# Nanobody design against a bacterial N-acetyltransferase

Target: MAENYELIDNKERHQYEFHVEKYTPRIEYIKSINGEIFLTHTEVPAGLGGRGIGSQLVEKTLQDIERQQLRLVPLCPFIAGYIHKHPEWRRIVLRGVHV

Starting nanobody, numbered sequentially: QVQLVESGGGPVEAGGSLRLSCAASGRTSSIIFMAWFRQAPGKEREFLSVLMWDGSSRSIADSVKGRFTMSRDPAKITVYLQMNGLKPEDTAVYYCAAAYIIGYTSSGGKRATLDWGQGTQVTVSS

All structures and outcomes here are computed predictions, and none has been confirmed by experiment.

## The CDR1 contact patch and neighbouring loops

The first candidate combines F33Y, S56Q, K110Y and A112P, and in the model it seems a far weaker binder than the starting design, which remains the baseline. Originally, binder Phe33 rests on target Ile30, Phe38, Thr40 and Leu75, Lys110 pairs with target Glu28, and the Ala112 backbone hydrogen-bonds to target His14. Ser56 has no steady partner. The variant cannot be placed reliably; an added hydroxyl, a lost charge or a constrained backbone could each contribute.

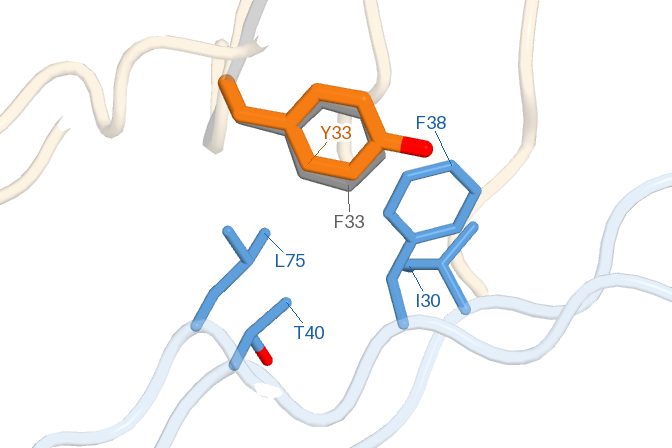
F33Y on the baseline pose, with the old side chain gray, the new one orange, and target Ile30, Phe38, Thr40 and Leu75 blue. Here and below, any dashes link polar atoms that lie close in one sampled model; the description keeps to bonds found in a majority of the models.

S107D, in CDR3, is predicted to impair binding. Ser107 hydrogen-bonds through its backbone to target Arg13, while the variant has no dependable pose. Aspartate could make the same backbone bond, so this contact does not explain the loss.

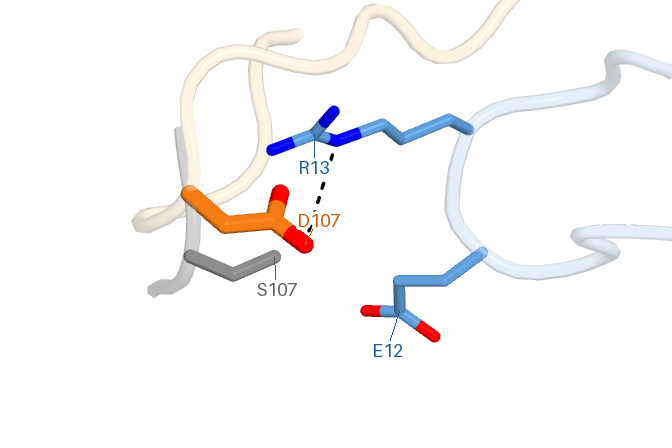
S107D beside target Glu12 and Arg13.

As a variant of the baseline, F33Y with S107T and K110Q is a far weaker predicted binder. Its placement is uncertain. Glutamine cannot keep the salt bridge to target Glu28, and tyrosine brings a hydroxyl to a largely nonpolar patch, but neither effect is isolated.

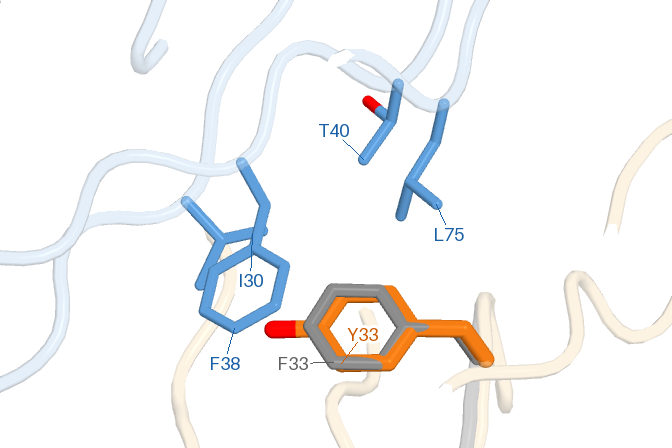
F33Y on the baseline pose, with target Ile30, Phe38, Thr40 and Leu75.

Following S56Y, S107G and R111V, the modelled complex is less stable and has no clear arrangement. Binder Arg111 only grazes target Glu12 and His14 in the baseline. Removing its charge near the glutamate may matter, as may loosening CDR3 with glycine.

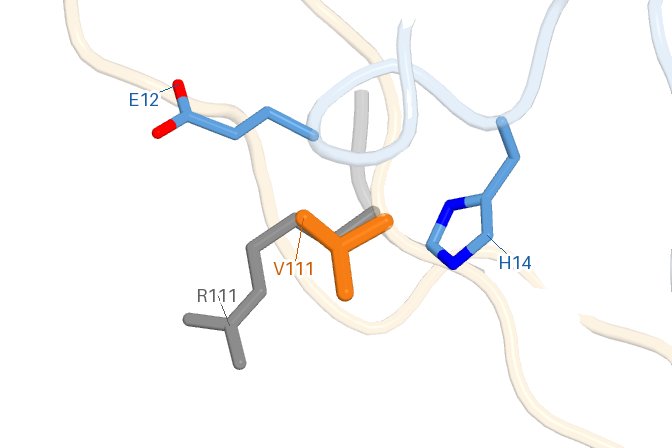
R111V on the baseline pose, with target Glu12 and His14.

According to the structural model, S56D alone decreases binding. This CDR2 serine has no consistent target contact and the variant has no reliable pose, so the contacts offer no explanation.

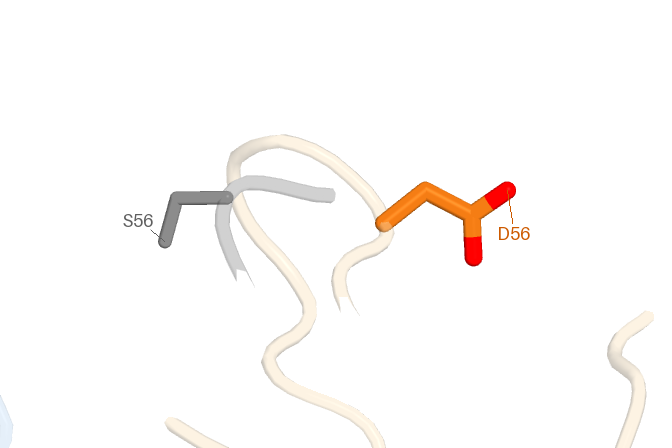
S56D on the baseline pose, with no target residue near enough to draw.

The I32S, M52P and G109S variant, modelled with the target, seems a much weaker binder. In the baseline, CDR2 Met52 lies against target Thr40 and Leu75, Ile32 brushes target Ile30 and Thr40, and Gly109 skims target Arg13. The variant's position is unresolved. Proline may both remove the methionine's packing and distort CDR2.

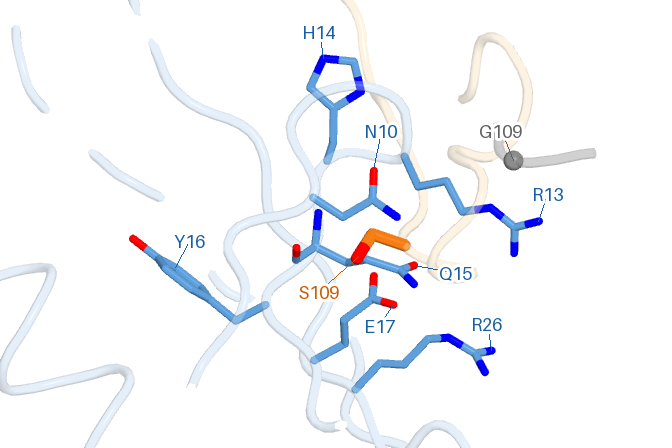
G109S on the baseline pose, with target residues including Arg13, His14 and Gln15.

## CDR3 beside target Arg13, His14 and Ile30

G109L on its own is expected to weaken binding. The glycine's light touch on target Arg13 gives way to an uncertain pose. The loop may need glycine's small size or backbone freedom here, which would also fit the preceding candidate.

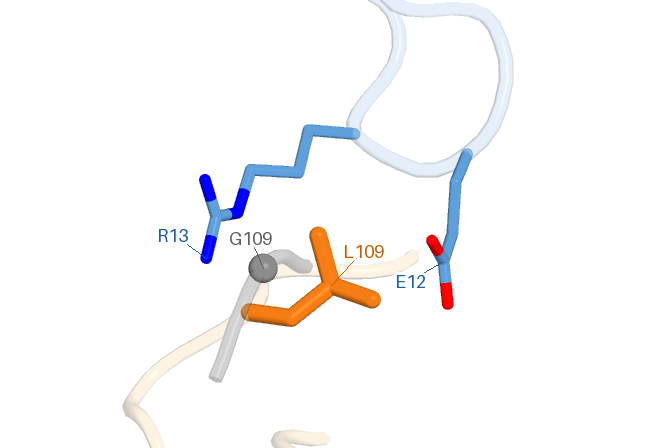
G109L beside target Glu12 and Arg13.

Compared with the baseline, A112H is a stronger predicted binder. Alanine's backbone hydrogen bond to target His14 is replaced by histidine packing against His14 and Ile30, while binder Ala99 eases away from Ile30. The ring probably covers surface that a methyl group cannot reach. This candidate becomes the baseline.

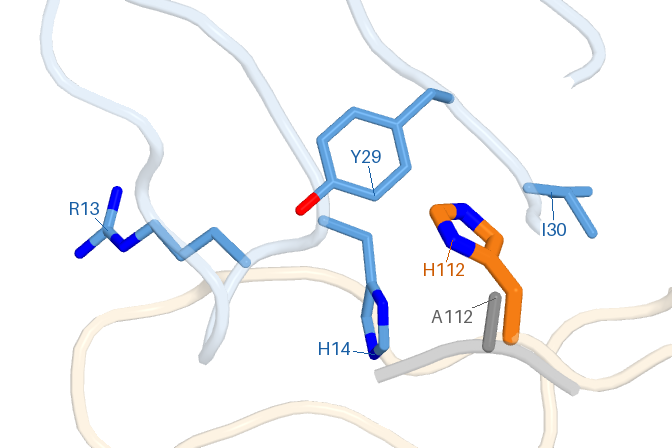
A112H among target Arg13, His14, Tyr29 and Ile30.

Following H112R, the computed complex is about equally stable. Arginine retains the contacts with target His14 and Ile30, reaches Glu28, and hydrogen-bonds to the Arg13 and His14 backbones; its own backbone also bonds to His14. The cost of ordering and desolvating a long, charged side chain may offset these additions. The baseline keeps His112.

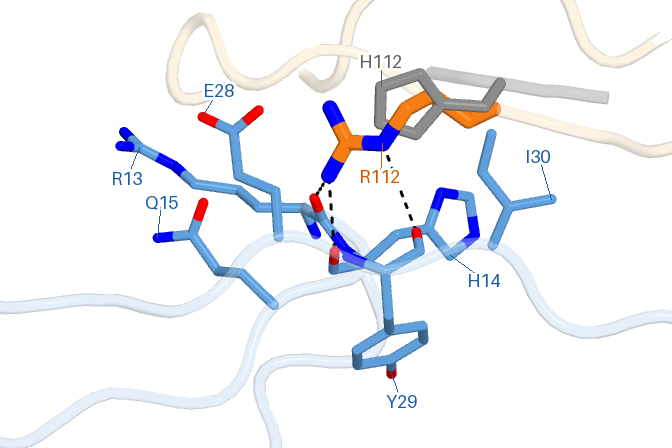
H112R among target Arg13, His14, Glu28 and Ile30.

## The nonpolar surface at target Ile30, Phe38 and Leu75

According to the model, F33Y, V50L and S107K together sharply decrease binding. Baseline Phe33 and Val50 both touch target Leu75, and Ser107 hydrogen-bonds to target Arg13 through backbone and side chain. No trustworthy pose emerges for the variant. Enlarging both residues beside Leu75 may crowd that patch.

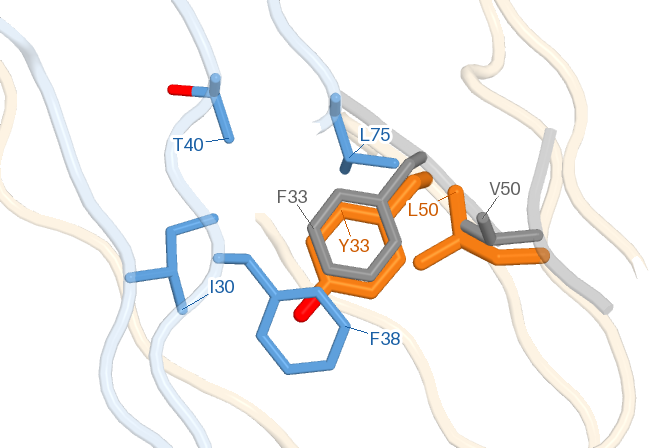
F33Y and V50L with target Ile30, Phe38, Thr40 and Leu75.

The A99P variant, modelled in the complex, appears to bind more weakly. Proline sits against target Ile30, which alanine only grazes. Binder Ser59 gains a hydrogen bond to the target His98 backbone and Leu114 reaches target Phe38, but Ser107 loses its backbone bond to target Arg13. Proline may shift CDR3 at a cost the new contacts do not repay.

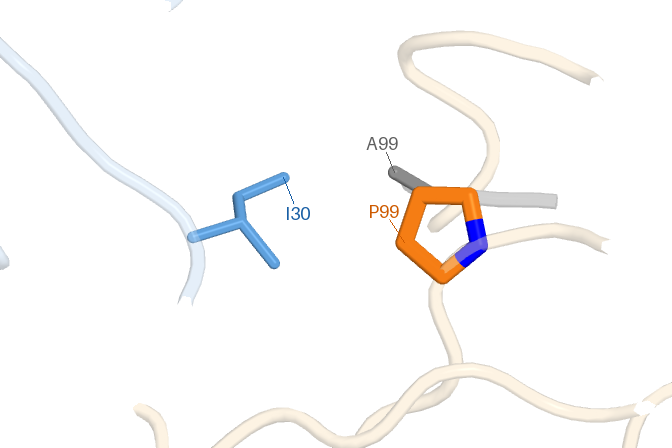
A99P beside target Ile30.

Combining I32N, M52Q, G109Q and L114N is predicted to impair binding severely. In the baseline, binder Ile32 meets target Ile30, Met52 meets target Thr40 and Leu75, and Leu114 meets target Ser32. The variant has no settled placement. Polar amides probably replace these hydrophobic side chains poorly, though losing Gly109 could also contribute.

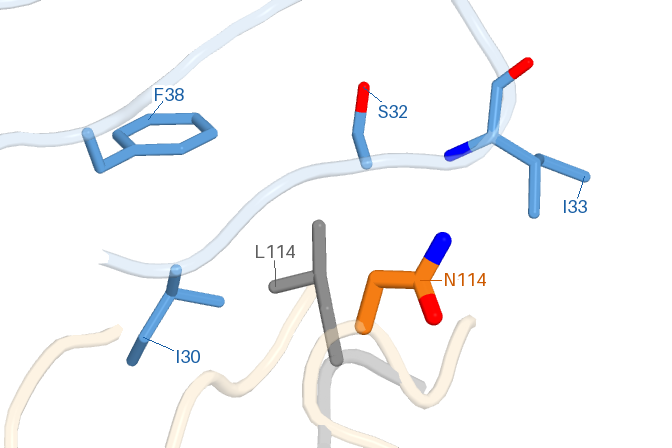
L114N on the baseline pose, with target Ile30, Ser32, Ile33 and Phe38.

## CDR3 and CDR1 along the target's strands and Arg13 loop

As a variant of the baseline, S30G with S107D, H112R and L114I is predicted to bind more strongly. Asp107 trades serine's hydrogen bonds for a salt bridge with target Arg13. Arg112 keeps histidine's packing partners, forms a salt bridge with target Glu28, and hydrogen-bonds to the target backbone at Arg13, His14 and Tyr29. Ile114 extends leucine's contact with target Ser32 to Ile30 and Phe38. Binder position 30 still has no steady partner, while Ala61 gains contact with target Gly96.

All four mutations enter the baseline. Neither S107D nor H112R helps alone in the earlier candidates, so the gain may come from isoleucine's wider packing or from the combination.

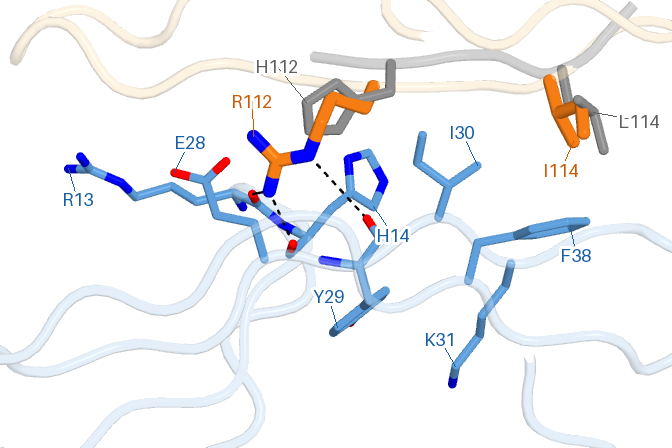
H112R and L114I with target Arg13, His14, Glu28, Tyr29, Ile30 and Phe38.

Following I32L, S56K and D107R, the modelled complex is more stable, and all three are carried forward. Leu32, like isoleucine, only brushes target Ile30, and Lys56 finds no regular partner. Arg107 gives up the salt bridge and hardly meets target Arg13, while binder Asp62 gains packing against target His98. These contacts do not readily explain the gain, but they suggest that the salt bridge is dispensable.

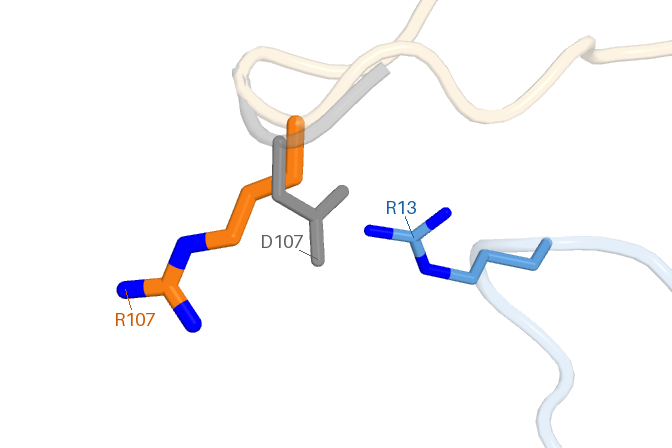
D107R beside target Arg13.

The model indicates that L32V, F33W, T105G and R112N together greatly decrease binding, leaving no credible pose. Asparagine is probably too short for arginine's hydrogen-bond network and has no charge to offer target Glu28. Tryptophan may crowd target Phe38 and Leu75, and glycine removes the side chain that touches target Glu12. Binder Leu32 has little contact to lose.

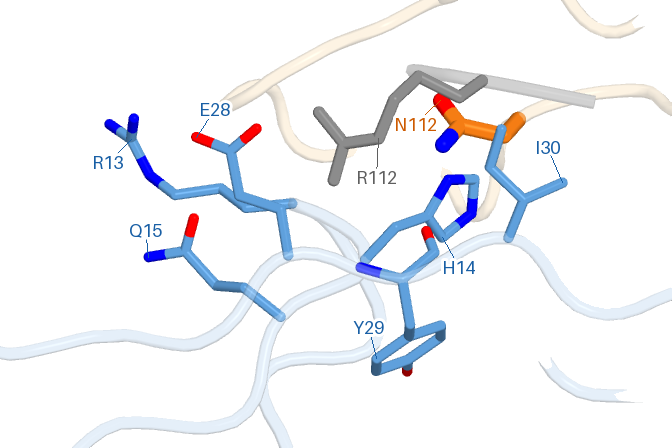
R112N on the baseline pose, with target Arg13, His14, Glu28, Tyr29 and Ile30.

The F33R, R107I, G108S and I114P variant, as modelled, seems a far weaker binder, and its pose is undetermined. Binder Arg107 and Gly108 only skim target Arg13. Likelier causes are the charge introduced beside target Phe38 and Leu75, and proline replacing the isoleucine that spans target Ile30, Ser32 and Phe38.

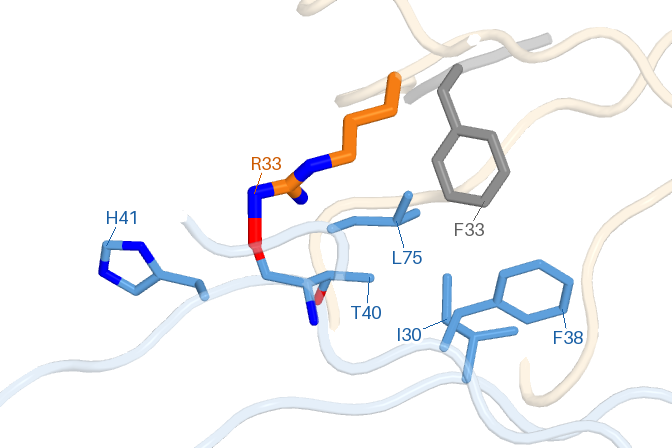
F33R with target Ile30, Phe38, Thr40, His41 and Leu75.

## The whole interface

The best design is the fourteenth candidate, which carries S30G, I32L, S56K, S107R, A112R and L114I. It has a confidently modelled interface and is predicted to bind far better than the start.

Final nanobody: QVQLVESGGGPVEAGGSLRLSCAASGRTSGILFMAWFRQAPGKEREFLSVLMWDGKSRSIADSVKGRFTMSRDPAKITVYLQMNGLKPEDTAVYYCAAAYIIGYTSRGGKRRTIDWGQGTQVTVSS

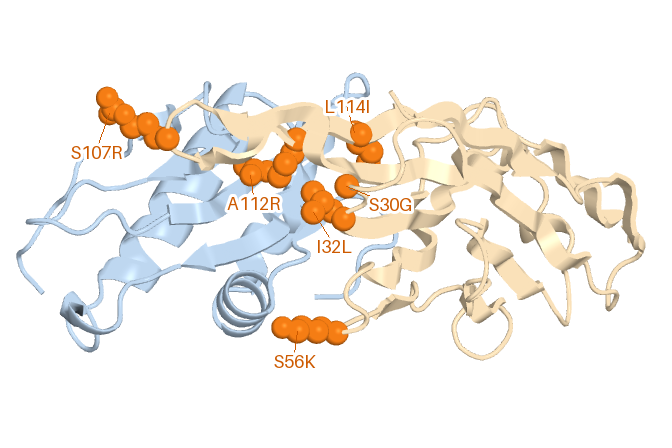
The final complex, with the target pale blue, the binder pale orange, and side chains that differ from the start as orange spheres.

The predictions favor a large residue at binder position 112 that reaches target His14 and Ile30. Histidine gives the only isolated gain, and arginine does about as well while also engaging target Glu28 and the nearby backbone. They also favor hydrophobic cover for target Ile30, Phe38 and Leu75, supplied by binder Phe33 and Ile114. In CDR3, Thr105 and Arg111 additionally rest on target Glu12 and His14.

The unmutated framework completes the modelled interface. Binder Phe37 and Phe47 lie against target Phe38 and the Leu94 to Val97 loop, Glu44 pairs with target Arg71, and Asp62 and Trp116 hydrogen-bond to target His98 and Ser32, respectively.

The predictions disfavor Asp56, Pro99 and Leu109 in the binder, each tested alone. Every candidate that replaces Phe33 or Met52 fares far worse, although always alongside other mutations. Position 107 shows no simple charge preference, so the predictions favor judging it together with the rest of the design.